# Side-chain requirements of a nanobody against RsfS

A tryptophan on a β-strand was the landmark of the site studied on ribosomal silencing factor RsfS from Aeromonadales. The site also included aliphatic and acidic strand residues, helical tyrosines and a loop carrying adjacent serines. All structures and binding outcomes described here were predicted by computation, and none was measured in an assay.

Target sequence: MIINTTNEFDTTAKLQEAAIRSLESSKALDIIAIDVKEHSSITDTMLICTGTSNRHVCAIADRLVDYLAKHGIHGVEVDGTAEGKWVLADLGNVMVHIMQDEARQRYQLENLYRCMAAGIDEQ

Starting nanobody (VHH) sequence: QVQLVETGGGLVQPGGSLRLSCTASGFRFRSYFETWYRQAPGKQRELVAVIERESGEANYTDSVRGRFTISRDNTKNMVYLQMNSLKPEDTAVYYCNVLVSDSWGQGTQVTVSS

Predicted starting complex, target first:
């Protein structure tokens, strides 16, 4: 469960901007953001970036968690660190995918989220 | 280790229907989305449909919207793709997948031919 002890990142836009700053400082490559608020029940924004190795991917994730903790956001869950090819950090309103290039190309993650964002809701 | 098994493909006439099934096992971590992809000979693998695991909300690429329906059976841990009004351009090997996994199954061949 995410615990936020400050109002610093109290909107999706502020949280997204903070996450991007951390990703950039960690030398993550090809950072993109996709707004999925109207088409997803689990998050508002998908951030996708690339790490150059298993260690780099995991370091990007660790630094993001540490950065958010220093700003009062705790309990961020991270999945995928054992393999280091594709790591997911769940910030709640922002989900961060940190991937090696091979995984990013294989799964076409940008197309997946753009498909979600462009879809027509039939409910 | 994630294992993916696709079934339900076959030969069908234009305008026909098929229902694809996918079982996925061996998850080590939470899956947020389940997907179907397809790959025709000589083409890149392309996204077809996505379903959010918790909400059941689904979305589709434009070429299949209104014809295909992705669904999930949580009690059997199965994902389905109901394909109606099939066209020759739907001919491909269909693969299911789960996000946060780089494993793929053998896929299931769908051939739409008169």
């Amino acid at each position: 469960m995410i615990i936020n002890t400050t109002n610093e990142f109290d909107t999706t836009a502020k949280l997204q901007e903070a996450a991007i700053r951390s990703l950039e400082s960690s030398k993550a490559l090809d950072i993109i953001a996709i707004d999925v608020k109207e088409h997803s029940s689990i998050t508002d924004t998908m951030l996708i970036c690339t790490g150059t190795s298993n260690r780099h991917v995991c370091a990007i994730a660790d630094r993001l968690v540490d950065y958010l903790a220093k700003h009062g956001i705790h309990g961020v869950e991270v999945d995928g660190t054992a393999e280091g090819k594709w790591v997911l950090a769940d910030l709640g309103n922002v989900m961060v995918h940190i991937m090696q290039d091979e995984a990013r190309q294989r799964y076409q993650l940008e197309n997946l989220y753009r498909c979600m964002a462009a879809g027509i809701d039939e409910q | 280790q994630v294992q993916l098994v696709e079934t339900g493909g076959g030969l069908v006439q234009p305008g026909g229907s098929l229902r694809l099934s996918c079982t996925a096992s061996g998850f080590r971590f939470r899956s947020y989305f389940e997907t179907w992809y397809r790959q025709a000979p000589g083409k890149q693998r392309e996204l077809v449909a996505v379903i959010e695991r918790e909400s059941g909300e689904a979305n589709y690429t434009d070429s299949v919207r209104g014809r295909f329906t992705i669904s999930r059976d949580n009690t059997k841990n199965m994902v389905y793709l109901q394909m109606n009004s099939l066209k020759p351009e739907d001919t491909a090997v269909y693969y299911c997948n789960v996000l946060v996994s780089d494993s793929w199954g053998q896929g299931t061949q769908v051939t739409v031919s008169s």

Residues were numbered sequentially along each chain, not by an antibody scheme, and all mutations were in the binder. In the starting model, CDR3 covered target W86 and Y107, CDR1 lay against target I42 and L88, and CDR2 hydrogen-bonded to target S40 and S41. Each candidate was built from, and compared with, the current lead.

## 1. F29Y+Y32H

The CDR1 mutations F29Y+Y32H left the ranking essentially unchanged and were not kept. F29 had rested on target D79, whereas Y29 found no lasting partner. H32 still touched target I42, but lacked the tyrosine's packing on target L88 and M95 and its hydrogen bond to D90. The contacts did not explain why these losses were tolerated.

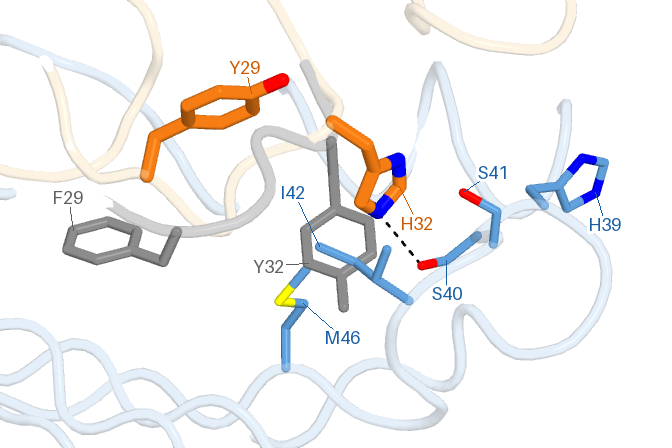
F29Y+Y32H near target H39, S40, S41, I42 and M46, with the old binder laid onto the new pose, old side chains in gray, new ones in orange and target residues in blue. In every panel, a dashed line is a polar contact in that particular model; the text goes by what most predictions agree on, which may be fewer bonds.

## 2. Y32L+V100P

With Y32L+V100P, the candidate ranked far higher and became the current lead. In CDR1, L32 retained target I42 and L88 but gave up M95 and D90. In CDR3, P100 stayed on target W86 and lost L88. The backbones of framework R45 and L47 gained hydrogen bonds to target Q108, and binder L99 reached target Y107. Proline restricts the backbone and may have settled CDR3 favorably, although this comparison could not separate the mutations.

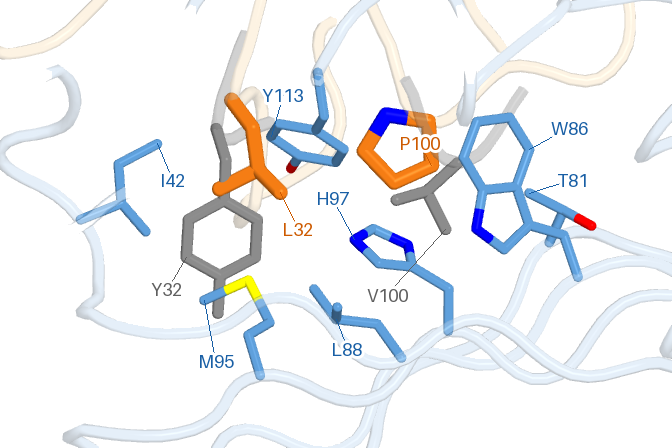
Y32L+V100P with target I42, W86, L88 and M95.

## 3. D102W

D102W had a strongly negative predicted effect and was discarded. The CDR3 aspartate had lain against target T81, and with tryptophan the complex could not be modelled reliably. A bulky indole may have been hard to accommodate beside this polar target loop.

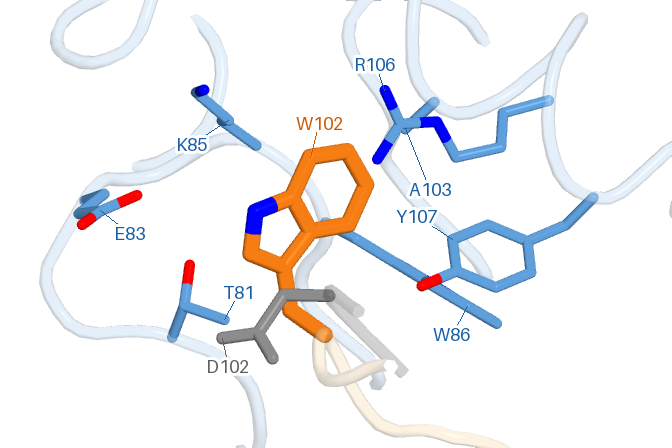
D102W with target T81, E83, K85 and W86.

## 4. E34M

E34M ranked higher and was carried forward. Neither side chain at this CDR1 position made persistent contact with the target. However, binder E57 gained packing on target H39 and S40 and a hydrogen bond to S41. Replacing a charge with a flexible nonpolar group may have adjusted the binder's own packing, so the benefit was probably indirect.

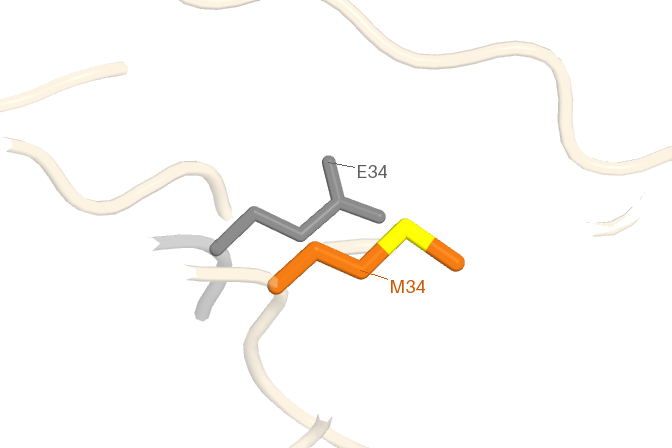
E34M, with no target residue near enough to be drawn.

## 5. P100V

The reversion P100V ranked far lower, so proline stayed. P100 had sat against target W86, whereas the valine candidate had no dependable placement. This isolated the value of proline in the current lead. Since valine is also nonpolar and had touched target W86 in the starting design, backbone restraint seemed a likelier explanation than hydrophobicity.

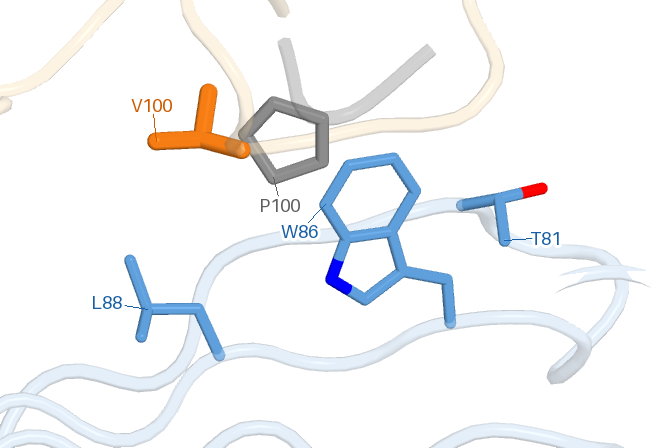
P100V with target T81, W86 and L88.

## 6. L32W+E57R

The predicted effect of L32W+E57R was positive, and both mutations entered the current lead. W32 preserved the leucine's contacts with target L88 and M95, left I42, and extended to E77 and D90, consistent with a broad ring spanning more of the strand surface. In CDR2, R57 remained on target H39, bonded to S41 through its own backbone, and added a hydrogen bond to the backbone of target E38. Binder F33 also gained target M46 and H97, while binder V50 gained L109. Either mutation, or both, could have produced the improvement.

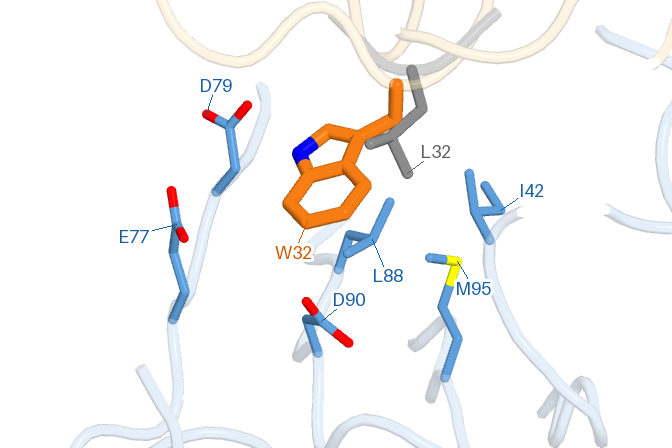
L32W with target I42, E77, L88, D90 and M95.

## 7. W32H+R57S

W32H+R57S ranked lower and was set aside. H32 held target L88 and M95 but no longer reached E77 or D90. S57 hydrogen-bonded to target S41 without the arginine's contacts to E38 and H39, and binder E52 lost a hydrogen bond to target S41. Shorter reach at either position plausibly accounted for the decline.

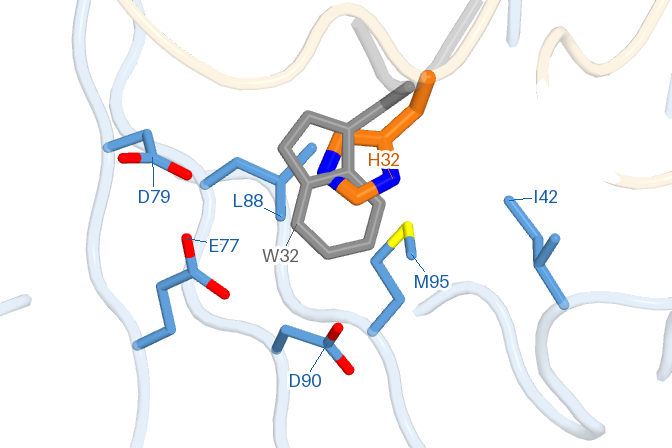
W32H with target E77, L88, D90 and M95.

## 8. R57W

On its own, R57W placed the candidate far lower than the current lead. Arginine had engaged target E38, H39 and S41, whereas tryptophan lay on target C115 and M116. The binder shifted, separating its W32 from target E77 and its F33 from target H97. The indole apparently favored a nonpolar neighboring patch at the expense of the polar loop.

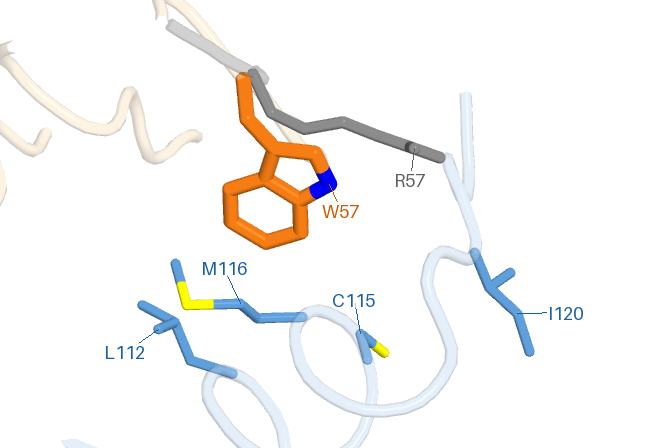
R57W with target L112, C115, M116 and I120, the old binder superposed on the new pose.

## 9. R53N+P100S

For R53N+P100S, the predicted effect was strongly negative. No reliable binding arrangement emerged. R53 in CDR2 had only grazed target I42, while P100 had rested on target W86. Loss of proline was the likelier cause, given the earlier reversion to valine, but a contribution from N53 could not be excluded.

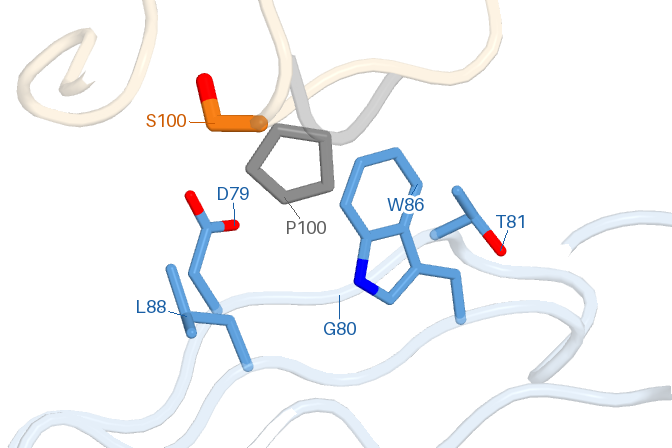
P100S with target T81, W86 and L88.

## 10. N59S+L99K

N59S+L99K ranked far lower, and its position on the target was uncertain. N59 in CDR2 had bonded to the backbone of target H39 and touched M116. L99 in CDR3 had nestled among target W86, Y107 and L109. Burying a lysine charge there would probably be costly, and serine may have been too short to replace the asparagine, but neither effect was isolated.

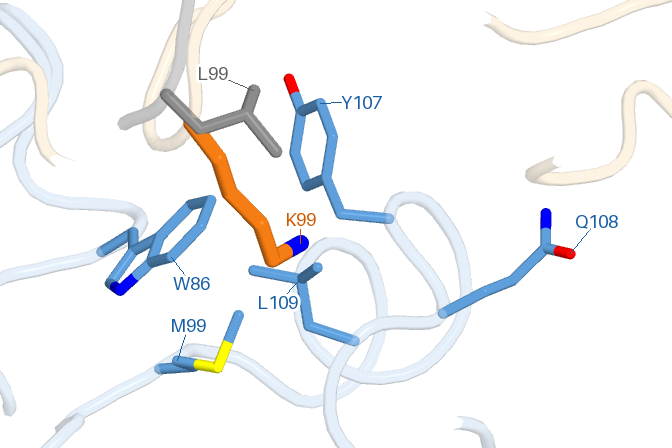
L99K with target W86, Y107 and L109, the variant laid onto the earlier design's pose.

## 11. G56S+N97L

The pair G56S+N97L had a large negative predicted effect. G56 in CDR2 had brushed target S41, and serine made no stable contact. In CDR3, L97 packed more fully against target Y107 than asparagine had. Elsewhere, binder N59 lost its bond to the target H39 backbone, and framework T61 and D62 parted from target E122 and D121. Glycine may have permitted a CDR2 conformation that serine disfavored, though the leucine could also have been responsible.

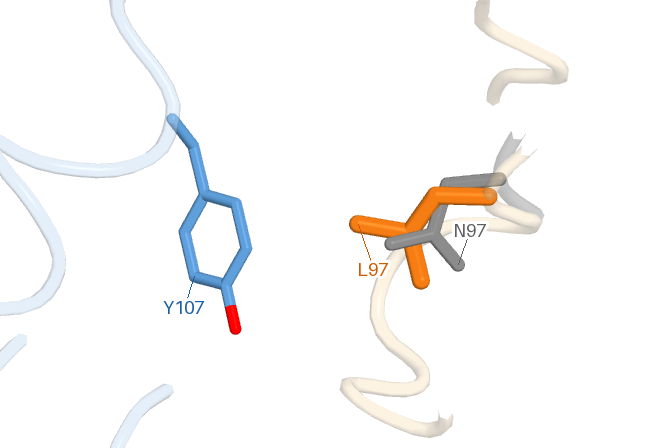
N97L with target Y107.

## 12. F33V+L99Q

The candidate carrying F33V+L99Q ranked far lower. F33 in CDR1 had filled a largely hydrophobic patch formed by target I42, M46, M95, H97, L109 and Y113, whereas valine merely skimmed L112 and Y113. Q99 kept target W86 but lost Y107 and L109, and the binder moved. Reduced bulk at one position and added polarity at the other probably both eroded nonpolar packing.

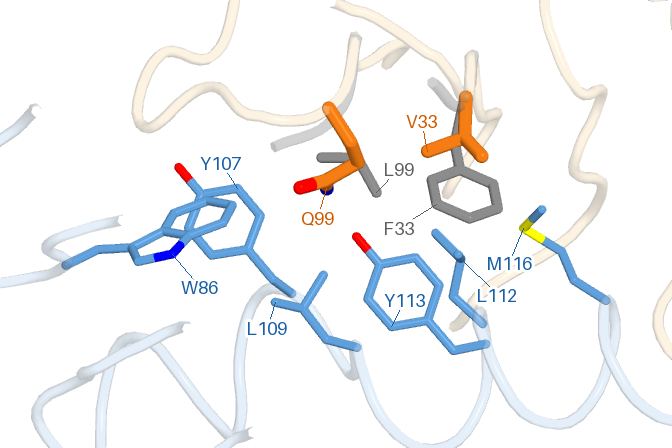
F33V+L99Q with target W86, Y107, L109, L112 and Y113, the old binder overlaid on the new pose.

## 13. W32N+N59V

W32N+N59V likewise ranked far lower. N32 surrendered the tryptophan's contacts on the target strands and only glanced off target I42. V59 lay against target C115 and M116, but its side chain could not hydrogen-bond to the H39 backbone. In the displaced binder, F33 lost target H97 and L109. The missing ring, the missing hydrogen bond, or both may have caused the movement.

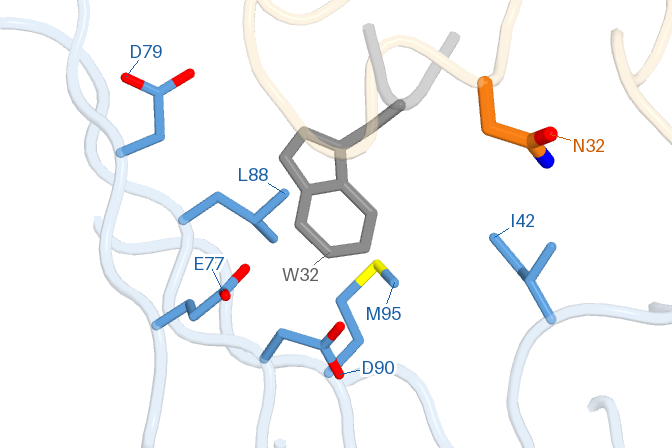
W32N with target I42, E77, L88, D90 and M95.

## 14. E52L+D102L

Replacing two acidic residues in E52L+D102L had a strongly negative predicted effect. E52 in CDR2 had hydrogen-bonded to target S40, S41 and Y113, hydroxyl-bearing partners well suited to a carboxylate. L52 instead touched target M116, while L102 exchanged target T81 for W86. The binder shifted, and its F33 left target I42 and M46. Any relief of repulsion between binder D102 and target E83 was apparently outweighed.

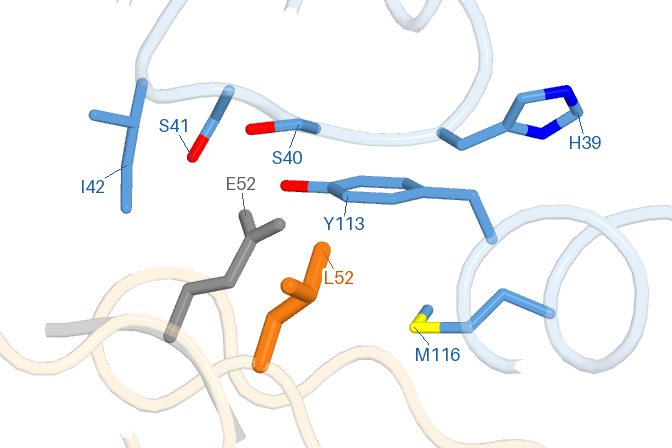
E52L with target S40, S41, Y113 and M116.

## 15. R57Q+N59F

R57Q+N59F ranked far lower than the current lead. Q57 still hydrogen-bonded to target H39 and S41, but not to E38. F59 replaced the asparagine's hydrogen bond with broad packing across target H39, C115, M116, G119 and I120. As the binder repositioned, its W32 lost target E77 and its F33 lost target H97 and L109. Additional local packing thus seemed to come at the cost of the CDR1 fit.

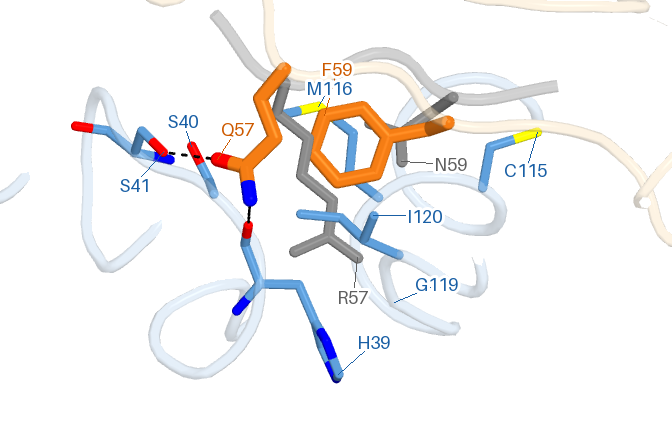
R57Q+N59F with target H39, S41, C115, M116 and I120.

## 16. E52D

The conservative mutation E52D had a large negative predicted effect. Aspartate made only marginal contact with target H39, S40, S41 and M116, and the glutamate's hydrogen bonds disappeared. The binder moved, drawing its F33 away from target M46 and H97. Because the charge was preserved and the side chain was just one methylene shorter, the result suggested that reach was essential here.

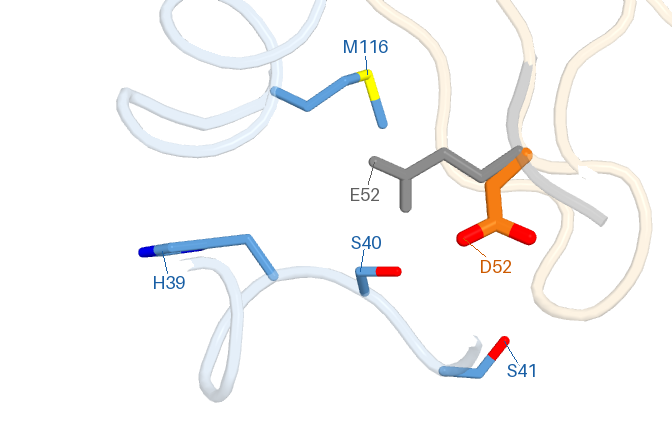
E52D with target H39, S40, S41 and M116, the old binder placed on the new pose.

## 17. R57W+S101A

With R57W+S101A, the design ranked far lower. W57 again abandoned the polar target loop for M116, and the binder shifted, weakening the CDR1 packing. In CDR3, A101 packed against target Y107, where S101 had formed a backbone hydrogen bond. R57W alone had already been strongly unfavorable, so the effect of alanine remained unresolved.

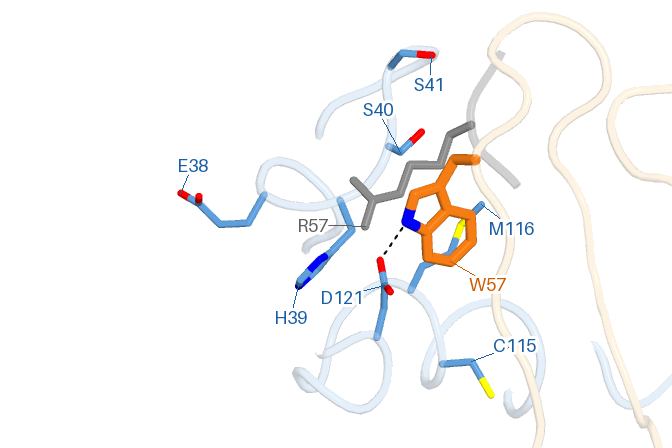
R57W with target E38, H39, S41 and M116.

## The final design and the preferences of RsfS

The best design overall was candidate 6, which carried Y32W+E34M+E57R+V100P relative to the starting nanobody. It ranked far higher than the start, and its interface was predicted with confidence.

Final sequence: QVQLVETGGGLVQPGGSLRLSCTASGFRFRSWFMTWYRQAPGKQRELVAVIERESGRANYTDSVRGRFTISRDNTKNMVYLQMNSLKPEDTAVYYCNVLPSDSWGQGTQVTVSS

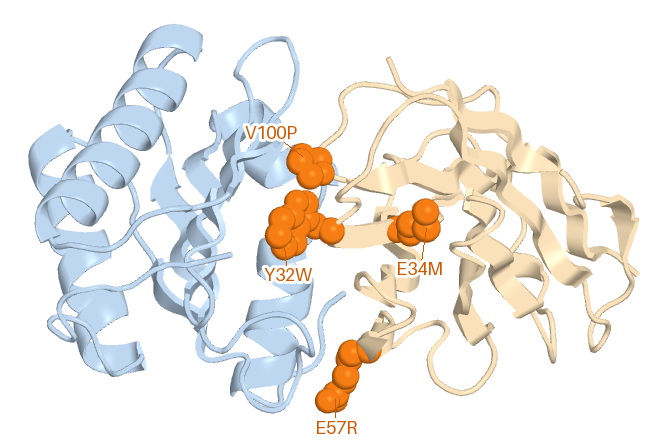
The whole final complex, with the target in pale blue, the binder in pale orange and side chains that differ from the start as orange spheres.

On the hydrophobic part of the site, the predictions favored large aromatic residues in CDR1: W32 across target L88 and M95, and F33 among target I42, M46 and Y113. In CDR3 they favored nonpolar L99 and rigid P100 against target W86, with binder Y37, S101 and W104 engaging target Y107. Of these preferences, only proline was isolated by a single mutation. Away from direct contact, methionine was preferred to glutamate at binder position 34.

Along the target loop from E38 to S41, the predictions favored polar CDR2 residues with sufficient reach: glutamate at 52, arginine at 57 and, on evidence from paired mutations, asparagine at 59. They argued against shortening binder E52, replacing P100, or placing tryptophan at 57 or 102, and less directly against polar residues at 99 and hydrophobic ones at 52 or 59. Nonpolar CDR2 substitutions that settled on target M116 repeatedly came with a shifted binder, lost CDR1 contacts and poorer predicted binding.